Shaping a Minibinder to a Deinococcus DUF2867 Protein

This site asks a binder to handle several kinds of chemistry at once. It combines greasy, aromatic helix surfaces that need shielding from water, an exposed strand edge whose backbone offers hydrogen bonds, and a scattering of positively charged arginines. The target is a DUF2867 domain-containing protein from Deinococcus, and the binder is a 76-residue minibinder. All structures here are computer models, and every effect on binding is an estimate that no experiment has checked.

Target sequence: MTLPASLTAALGHADHMDALSTEADRPLLPLIEELLTFQPPWLTALYHLRRVLLGLAGHRTGVPPRGARPRVPTRPGEQAAFFTVEDAGPTHWLAGATEAHLTARLAVLQTPGTARRYRYRVVTVVQYHNRLGRVYFALIQPFHELVVRAMLRRAARNAS

Starting binder sequence: SLEDLPPLERFQYMLENGLIEYVSEDDDDEYGEDAAFKKMVKYVLDWTKARGMSKKKQLIILIVVMVLMVHWHPML

This is the structural model for those sequences.
Amino acid sequence: MTLPASLTAALGHADHMDALSTEADRPLLPLIEELLTFQPPWLTALYHLRRVLLGLAGHRTGVPPRGARPRVPTRPGEQAAFFTVEDAGPTHWLAGATEAHLTARLAVLQTPGTARRYRYRVVTVVQYHNRLGRVYFALIQPFHELVVRAMLRRAARNAS
Amino acid sequence: SLEDLPPLERFQYMLENGLIEYVSEDDDDEYGEDAAFKKMVKYVLDWTKARGMSKKKQLIILIVVMVLMVHWHPML
């Protein structure tokens, strides 16, 4: 397959890449919606814990409501949760979040499936901007890998 | 080795050779959402126990890791 130029450019600057694949009957945007709405009860509990702990330090943080179904944007510059869309097409979607310590990007690539209608590849691309970004990601990387597997597994299920 | 390749070359190689890990939908087992949480907890507890940490230190490190991961999740 030919990679989107935007993804090739992101990978060219990347310090870390991981990728997973699955097959699903869902079209591209519904699949992304399932990925972005992943919030099991334990994750909601962790958001509440974070809110309490940061609140004691004087910071206000929110807890995303479970079951929210925001529209998946496709225009560059529009926001999807904490991501900003960088590029999108009929068979790919790329979004990123840039902070002082790192940039994280999520790409979703669609091709024809063999057992299901579509083959999906979900690619995480990370570019470190300083040592803090490198250390931070090294600490959370095994948990990131578990979470993204869970996200993709959930997104691949048929709604029937 | 494959891990020595820059990210772009590694991704292209994995794509061309069918090496990208395949994730199947849940079958009839406990949902992957809960399994991911249980695996994260087990990983941290095993790591801290192997280093001889007290149960109090094990809990503190688990909480720190969970808060760091929650900070990461919105970027995911």

In the starting model, the binder's first helix lies against the target's N-terminal region, and the loop after it pairs with the target strand around Ser21. The binder's second and third helices flank target Phe143, with binder Trp72 nestled among target Leu102, Tyr136, Phe137 and His144. Each variant makes one replacement in the binder and is compared with the working design, meaning the best design up to that point.

Q: Should I prioritize Met69→Tyr when choosing which binders to make?

A: Yes, predicted binding rises, and this variant becomes the working design. Binder Met69, in the third helix, rests against target Phe143 and Val147. Tyrosine keeps both contacts and also reaches target His144. A broad, rigid ring plausibly fills this partly aromatic patch better than a flexible methionine. Elsewhere, binder Tyr31 and the backbone of Glu25 engage target Arg153, while binder His73 loses its hydrogen bond to target Tyr47.

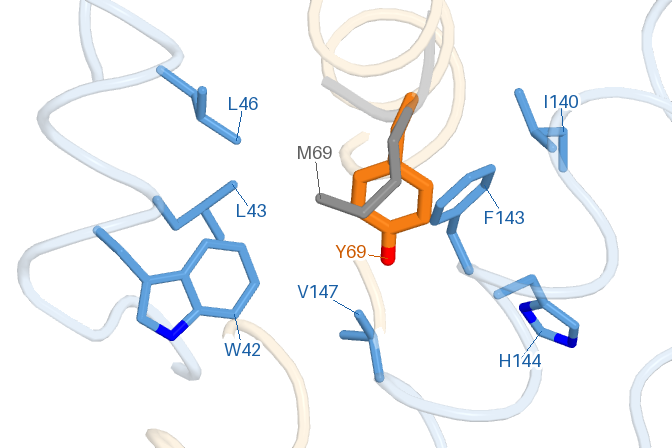
Met69→Tyr near target Phe143, His144 and Val147, with the old side chain in gray, the new one in orange and target residues in blue. In every panel, a dashed line is a polar contact in that particular model; the description keeps to bonds found in a majority of the models.

Q: Does Glu25→Ser make this a weaker binder of the target?

A: No, predicted binding is essentially unchanged, and the working design stays. Binder Glu25, in the loop after the first helix, forms a salt bridge with target Arg116 and a backbone hydrogen bond to target Arg153. Serine loses both but still touches target Ala156 and Arg157. The salt bridge seems to be worth little, as is common when water competes for the charges.

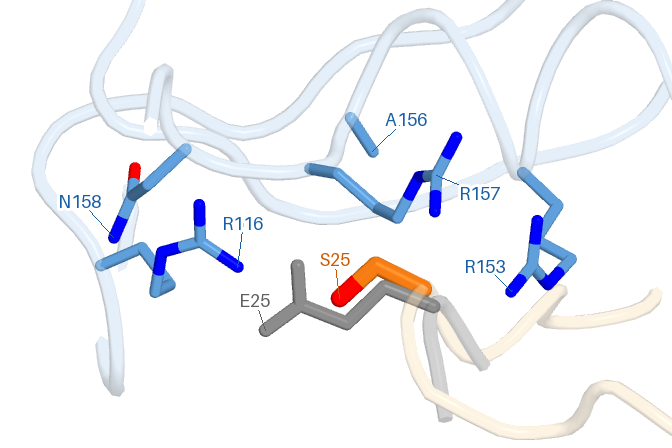
Glu25→Ser with target Arg116, Arg153, Ala156 and Arg157.

Q: What is the expected binding outcome of Lys39→Ala relative to the working design?

A: Binding is likely impaired, so lysine stays. Binder Lys39, in the second helix, leans on target Leu146. Alanine still touches that leucine, though lysine's long carbon stem may cover it better. Binder Glu25 and Asp28 also lose their polar links to target Arg153, so the cause need not be local.

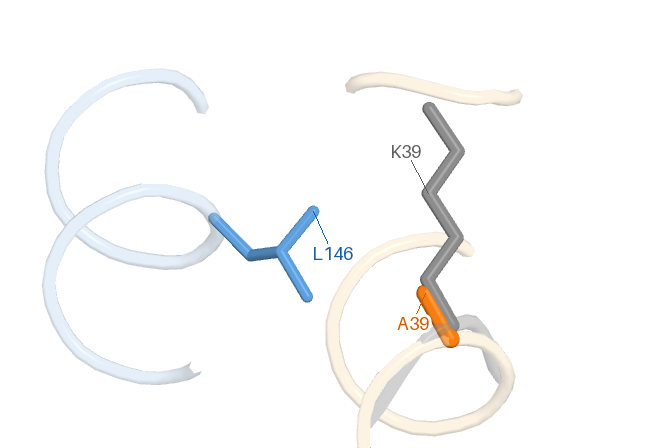
Lys39→Ala beside target Leu146.

Q: Would ordering Phe11→Leu give me a better binder than I have now?

A: No, the prediction is an equivalent binder, and phenylalanine is kept. Binder Phe11 projects from the first helix into a hydrophobic patch formed by target Leu3, Leu11, Met17, Ala19 and Val123. The smaller leucine no longer reaches target Leu11 or Ala19, while binder Leu15 picks up target Leu3. The patch appears content with a sizeable nonpolar side chain, aromatic or not.

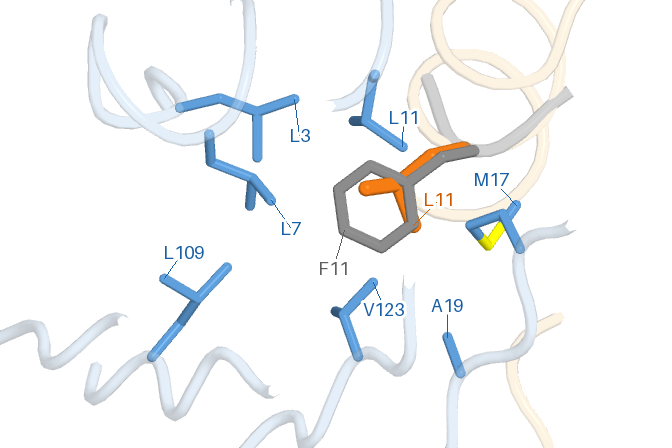
Phe11→Leu among target Leu3, Leu11, Met17, Ala19 and Val123.

Q: Does Glu25→Asp deserve priority among the binders to make?

A: Not particularly; computed binding holds level, and the working design stands. Aspartate is one carbon shorter with the same charge. It preserves this loop residue's salt bridge to target Arg116, its backbone bond to target Arg153 and its contacts with target Ala156 and Arg157, leaving little to distinguish the two acids.

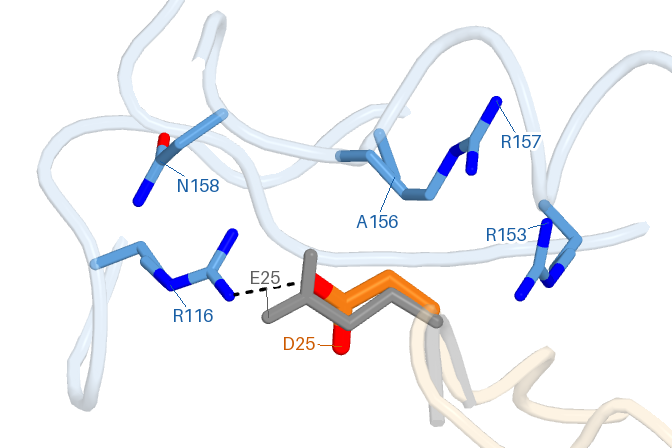
Glu25→Asp with target Arg116, Arg153, Ala156 and Arg157.

Q: Does Tyr69→Ala weaken binding to the target?

A: Yes, the models predict weaker binding, so tyrosine remains. Alanine touches target Ile140 and Phe143 but falls short of target His144 and Val147. Nearby, binder His71 and Trp72 lose their hydrogen bonds to target Glu99 and His144, respectively. Removing the ring probably leaves a gap and unsettles this stretch of the third helix.

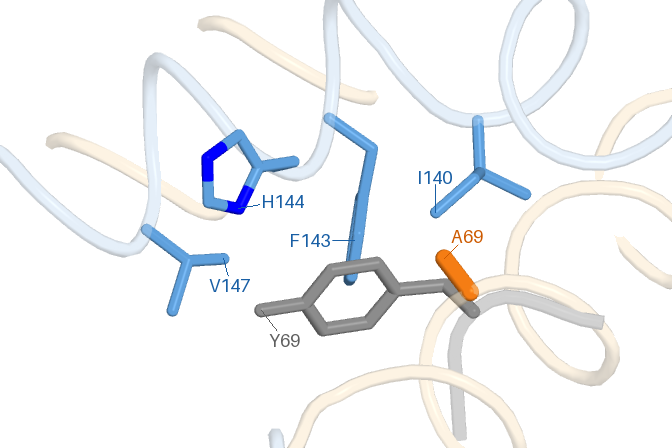
Tyr69→Ala against target Ile140, Phe143, His144 and Val147.

Q: How is Glu21→Asp expected to compare with the working design?

A: Binding is likely comparable, and glutamate stays. Binder Glu21 lies in the loop that pairs with the target strand. Aspartate retains the backbone hydrogen bonds to target Ser21 and the salt bridge to target Arg149, but gives up close packing against target Leu20 and Arg149. The retained polar links may matter more here than side-chain length.

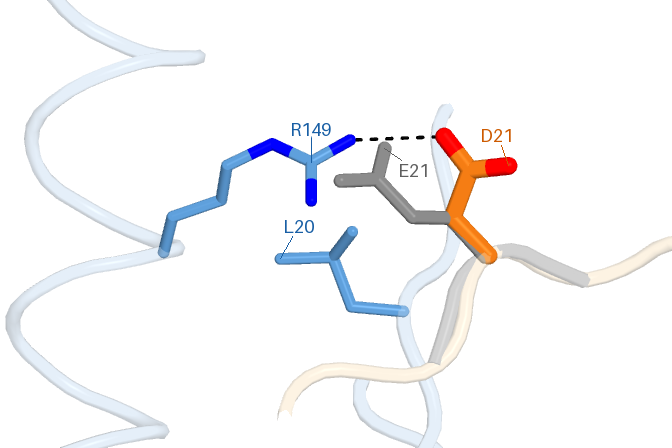
Glu21→Asp next to target Leu20 and Arg149.

Q: Would I get a better binder by ordering Val67→Trp?

A: No, it is predicted to be a worse one and is set aside. Binder Val67, in the third helix, touches target Arg50, and tryptophan extends that contact to target Leu53 and Leu54. However, binder His71 loses its hydrogen bond to target Glu99, and binder Pro74 shifts from target Tyr47 and Phe82 toward Phe83. The bulky ring may gain its new surface by nudging the end of the helix out of place.

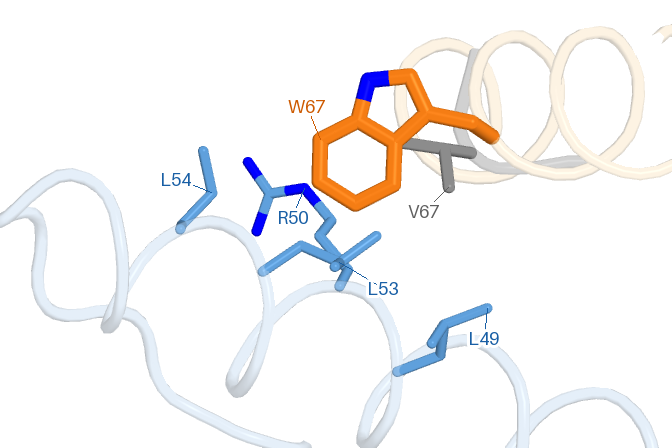
Val67→Trp alongside target Arg50, Leu53 and Leu54.

Q: Should Tyr69→His go high on my list of binders to make?

A: No, move it down; predicted binding falls, and tyrosine is retained. Histidine still meets target Phe143 and Val147 but misses target His144. Its smaller, more polar ring is probably a poorer match for this largely nonpolar patch. Farther off, binder Glu25 and Asp28 lose their polar links to target Arg153.

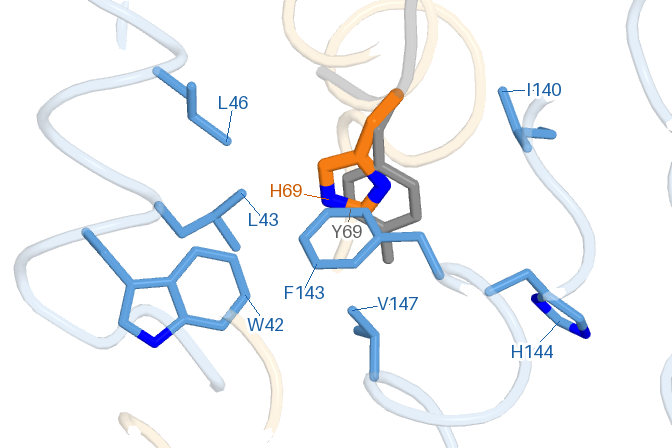
Tyr69→His near target Phe143, His144 and Val147.

Q: Does Glu33→Leu loosen the binder's hold on the target?

A: Yes, modeled binding is weaker, so glutamate is kept. At this second-helix position, both residues touch target Phe38 and Pro40 and make a backbone hydrogen bond to target Trp42. The local contacts therefore do not explain the drop. The losses appear in the binder's loop, where Val23 leaves target Leu152 and Glu25 disengages from target Arg153 and Ala156.

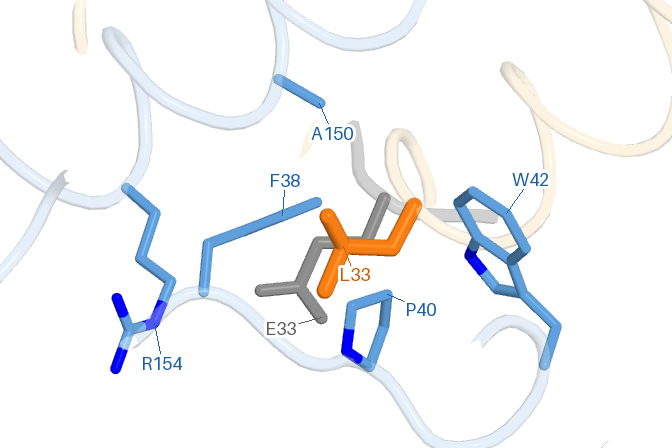
Glu33→Leu with target Phe38, Pro40 and Trp42.

Q: What binding outcome is expected for Glu25→Ala against the working design?

A: Binding is likely improved, and alanine joins Tyr69 in the working design. The salt bridge to target Arg116 disappears, while the backbone hydrogen bond to target Arg153 and the contacts with target Ala156 and Arg157 survive. A small nonpolar group may sit against this target helix with less cost in shedding water than glutamate, aspartate or serine. That is an inference, since no new contact accounts for the gain.

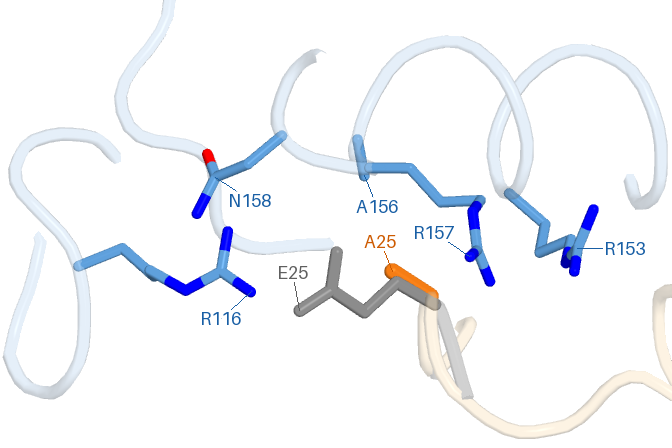
Glu25→Ala with target Arg116, Arg153, Ala156 and Arg157.

Q: Would ordering Arg10→Lys improve on the binder I have?

A: No, the models suggest an equivalent binder, and arginine stays. Binder Arg10, in the first helix, lies along target Met17 and donates a hydrogen bond to its backbone. Lysine keeps the contact and the positive charge but loses the bond, which appears dispensable.

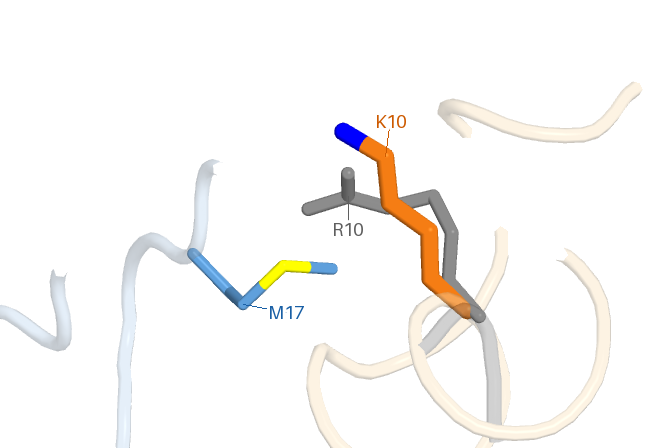
Arg10→Lys beside target Met17.

Q: Should I prioritize making Arg10→Gln?

A: There is no particular reason to; predicted binding is about the same, and the working design is unchanged. Glutamine also rests on target Met17 without bonding to its backbone, and it removes the charge as well. Together with lysine, it suggests that several long polar side chains can serve here.

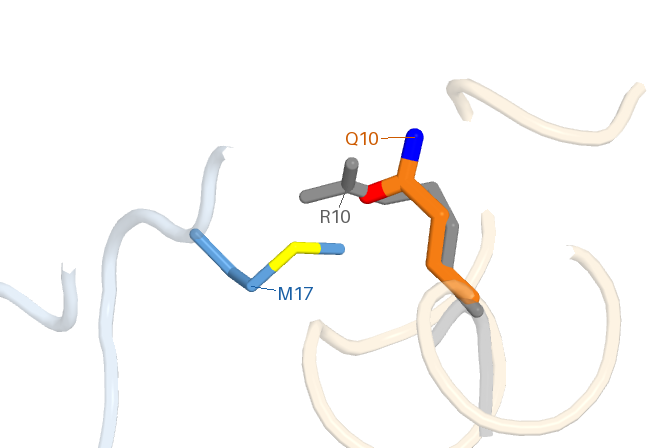
Arg10→Gln beside target Met17.

Q: Does Val44→Ala leave me with a weaker binder?

A: No, computed binding hardly moves, and valine remains. Binder Val44, in the second helix, contacts target Phe143, which alanine only grazes. Other binder residues, including Met40 and Tyr69, lie around that ring, which may be why trimming this one costs so little.

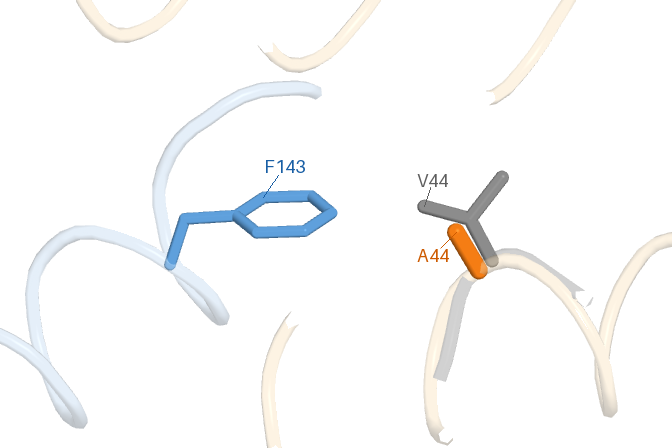
Val44→Ala near target Phe143.

Q: How should Tyr69→Phe fare relative to the working design?

A: Binding is likely comparable, so tyrosine is kept. Phenylalanine preserves the contacts with target Phe143, His144 and Val147 and adds target Ile140. Binder His73 regains its hydrogen bond to target Tyr47, while binder His71 loses the one to target Glu99. Given the results for methionine, alanine and histidine, the six-membered ring seems to be what counts, with the hydroxyl optional.

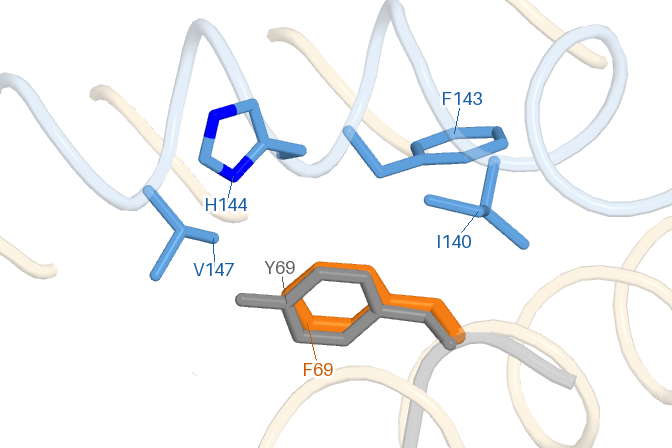
Tyr69→Phe against target Ile140, Phe143, His144 and Val147.

Q: Would ordering Val65→Trp give me a better binder than the current one?

A: Yes, a better binder is predicted, and Trp65 enters the working design alongside Ala25 and Tyr69. Binder Val65, one helical turn before Tyr69, touches only target Phe143. Tryptophan keeps that contact, spreads onto target Leu139 and hydrogen-bonds to its backbone. Binder Met66 now meets target Phe143 too. The indole probably suits this spot because it covers greasy surface while offering its NH to a backbone carbonyl.

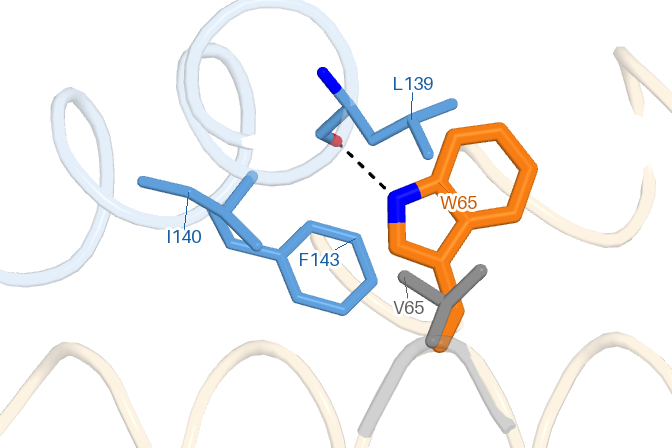
Val65→Trp with target Leu139, Ile140 and Phe143.

Q: Is Tyr43→Val one to prioritize?

A: Not especially; predicted binding stays level, and tyrosine is retained. In the working design, binder Tyr43 reaches from the second helix to target Pro142. Valine touches the neighboring target Phe143 instead, apparently trading one nonpolar contact for another of similar worth.

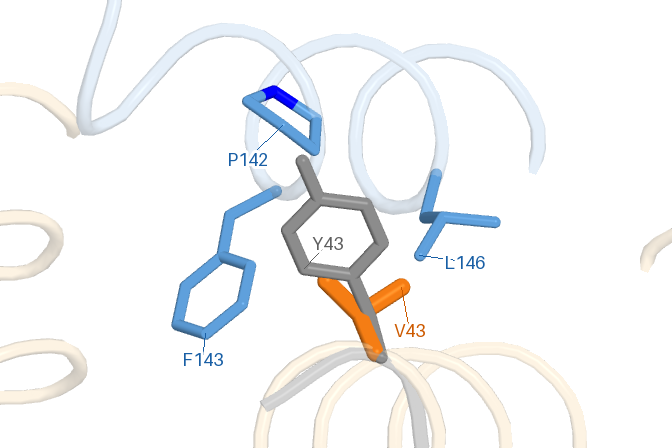
Tyr43→Val near target Pro142, Phe143 and Leu146.

Q: Does Pro74→Gln make the binder grip the target more weakly?

A: No, modeled binding is much the same, and proline stays. Binder Pro74, near the end of the third helix, sits against target Tyr47 and Phe82. Glutamine keeps both contacts and adds a hydrogen bond to target Arg50. Meanwhile binder Leu76 loses touch with target His144 and Met151, which may cancel any benefit.

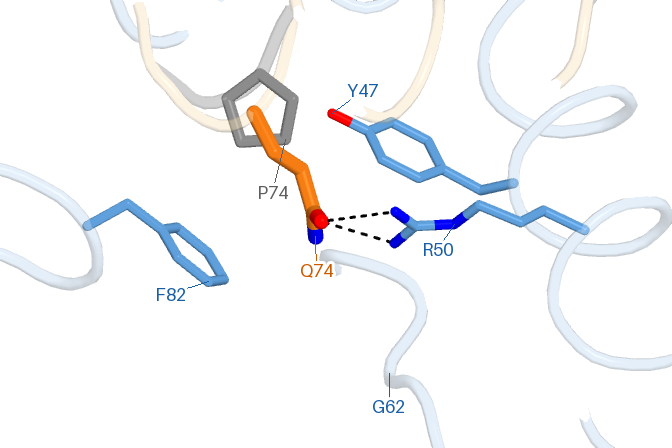
Pro74→Gln with target Tyr47, Arg50 and Phe82.

Q: What is the expected outcome of Met66→Phe compared with the working design?

A: Binding is likely comparable, and methionine is kept. At this third-helix position, both side chains contact target Leu46 and Phe143. The ring finds no new partner, so it seems merely to substitute one adequate hydrophobic filling for another.

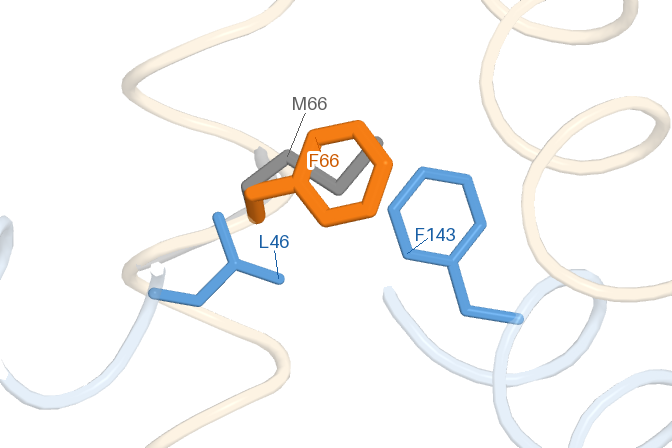
Met66→Phe between target Leu46 and Phe143.

The best design overall carries Glu25→Ala/Val65→Trp/Met69→Tyr. It is predicted to bind far better than the starting design, and its interface is modeled with confidence.

Final binder sequence: SLEDLPPLERFQYMLENGLIEYVSADDDDEYGEDAAFKKMVKYVLDWTKARGMSKKKQLIILIVWMVLYVHWHPML

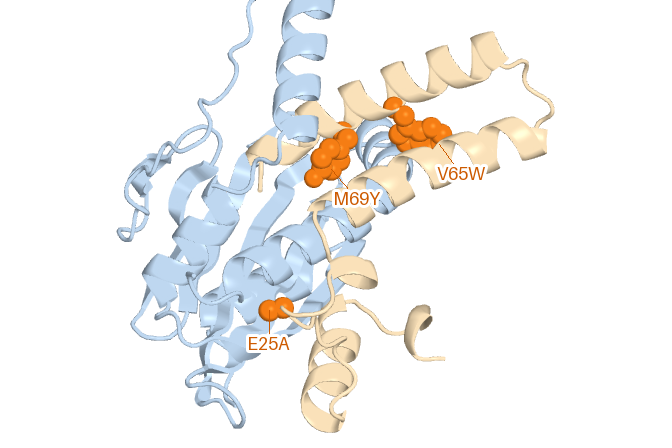
The final complex, with the target in pale blue, the binder in pale orange and the side chains that differ from the start as orange spheres.

What this target wants, according to the predictions, is good coverage of the helix around its Phe143. They favor tyrosine or phenylalanine at binder position 69, reaching target His144 and Val147, and tryptophan at position 65, bonding to the backbone of target Leu139. Binder Met40, Val70 and Trp72 also lie in this hydrophobic interface, although they were never varied.

In the binder's loop, the predictions favor alanine at position 25 over either acid or serine. Either acid serves at position 21, where the backbone, along with that of binder Val23, pairs with target Ser21. Binder positions 11 and 66 accept either of the sizeable nonpolar side chains tried at each, and positions 10, 43, 44 and 74 tolerate the replacements tested.

The predictions argue against alanine or histidine at binder position 69, tryptophan at 67, alanine in place of Lys39 and leucine in place of Glu33. Extra bulk or an extra hydrogen bond is not enough in itself: the models favor added size where it extends the cover around target Phe143 onto new surface.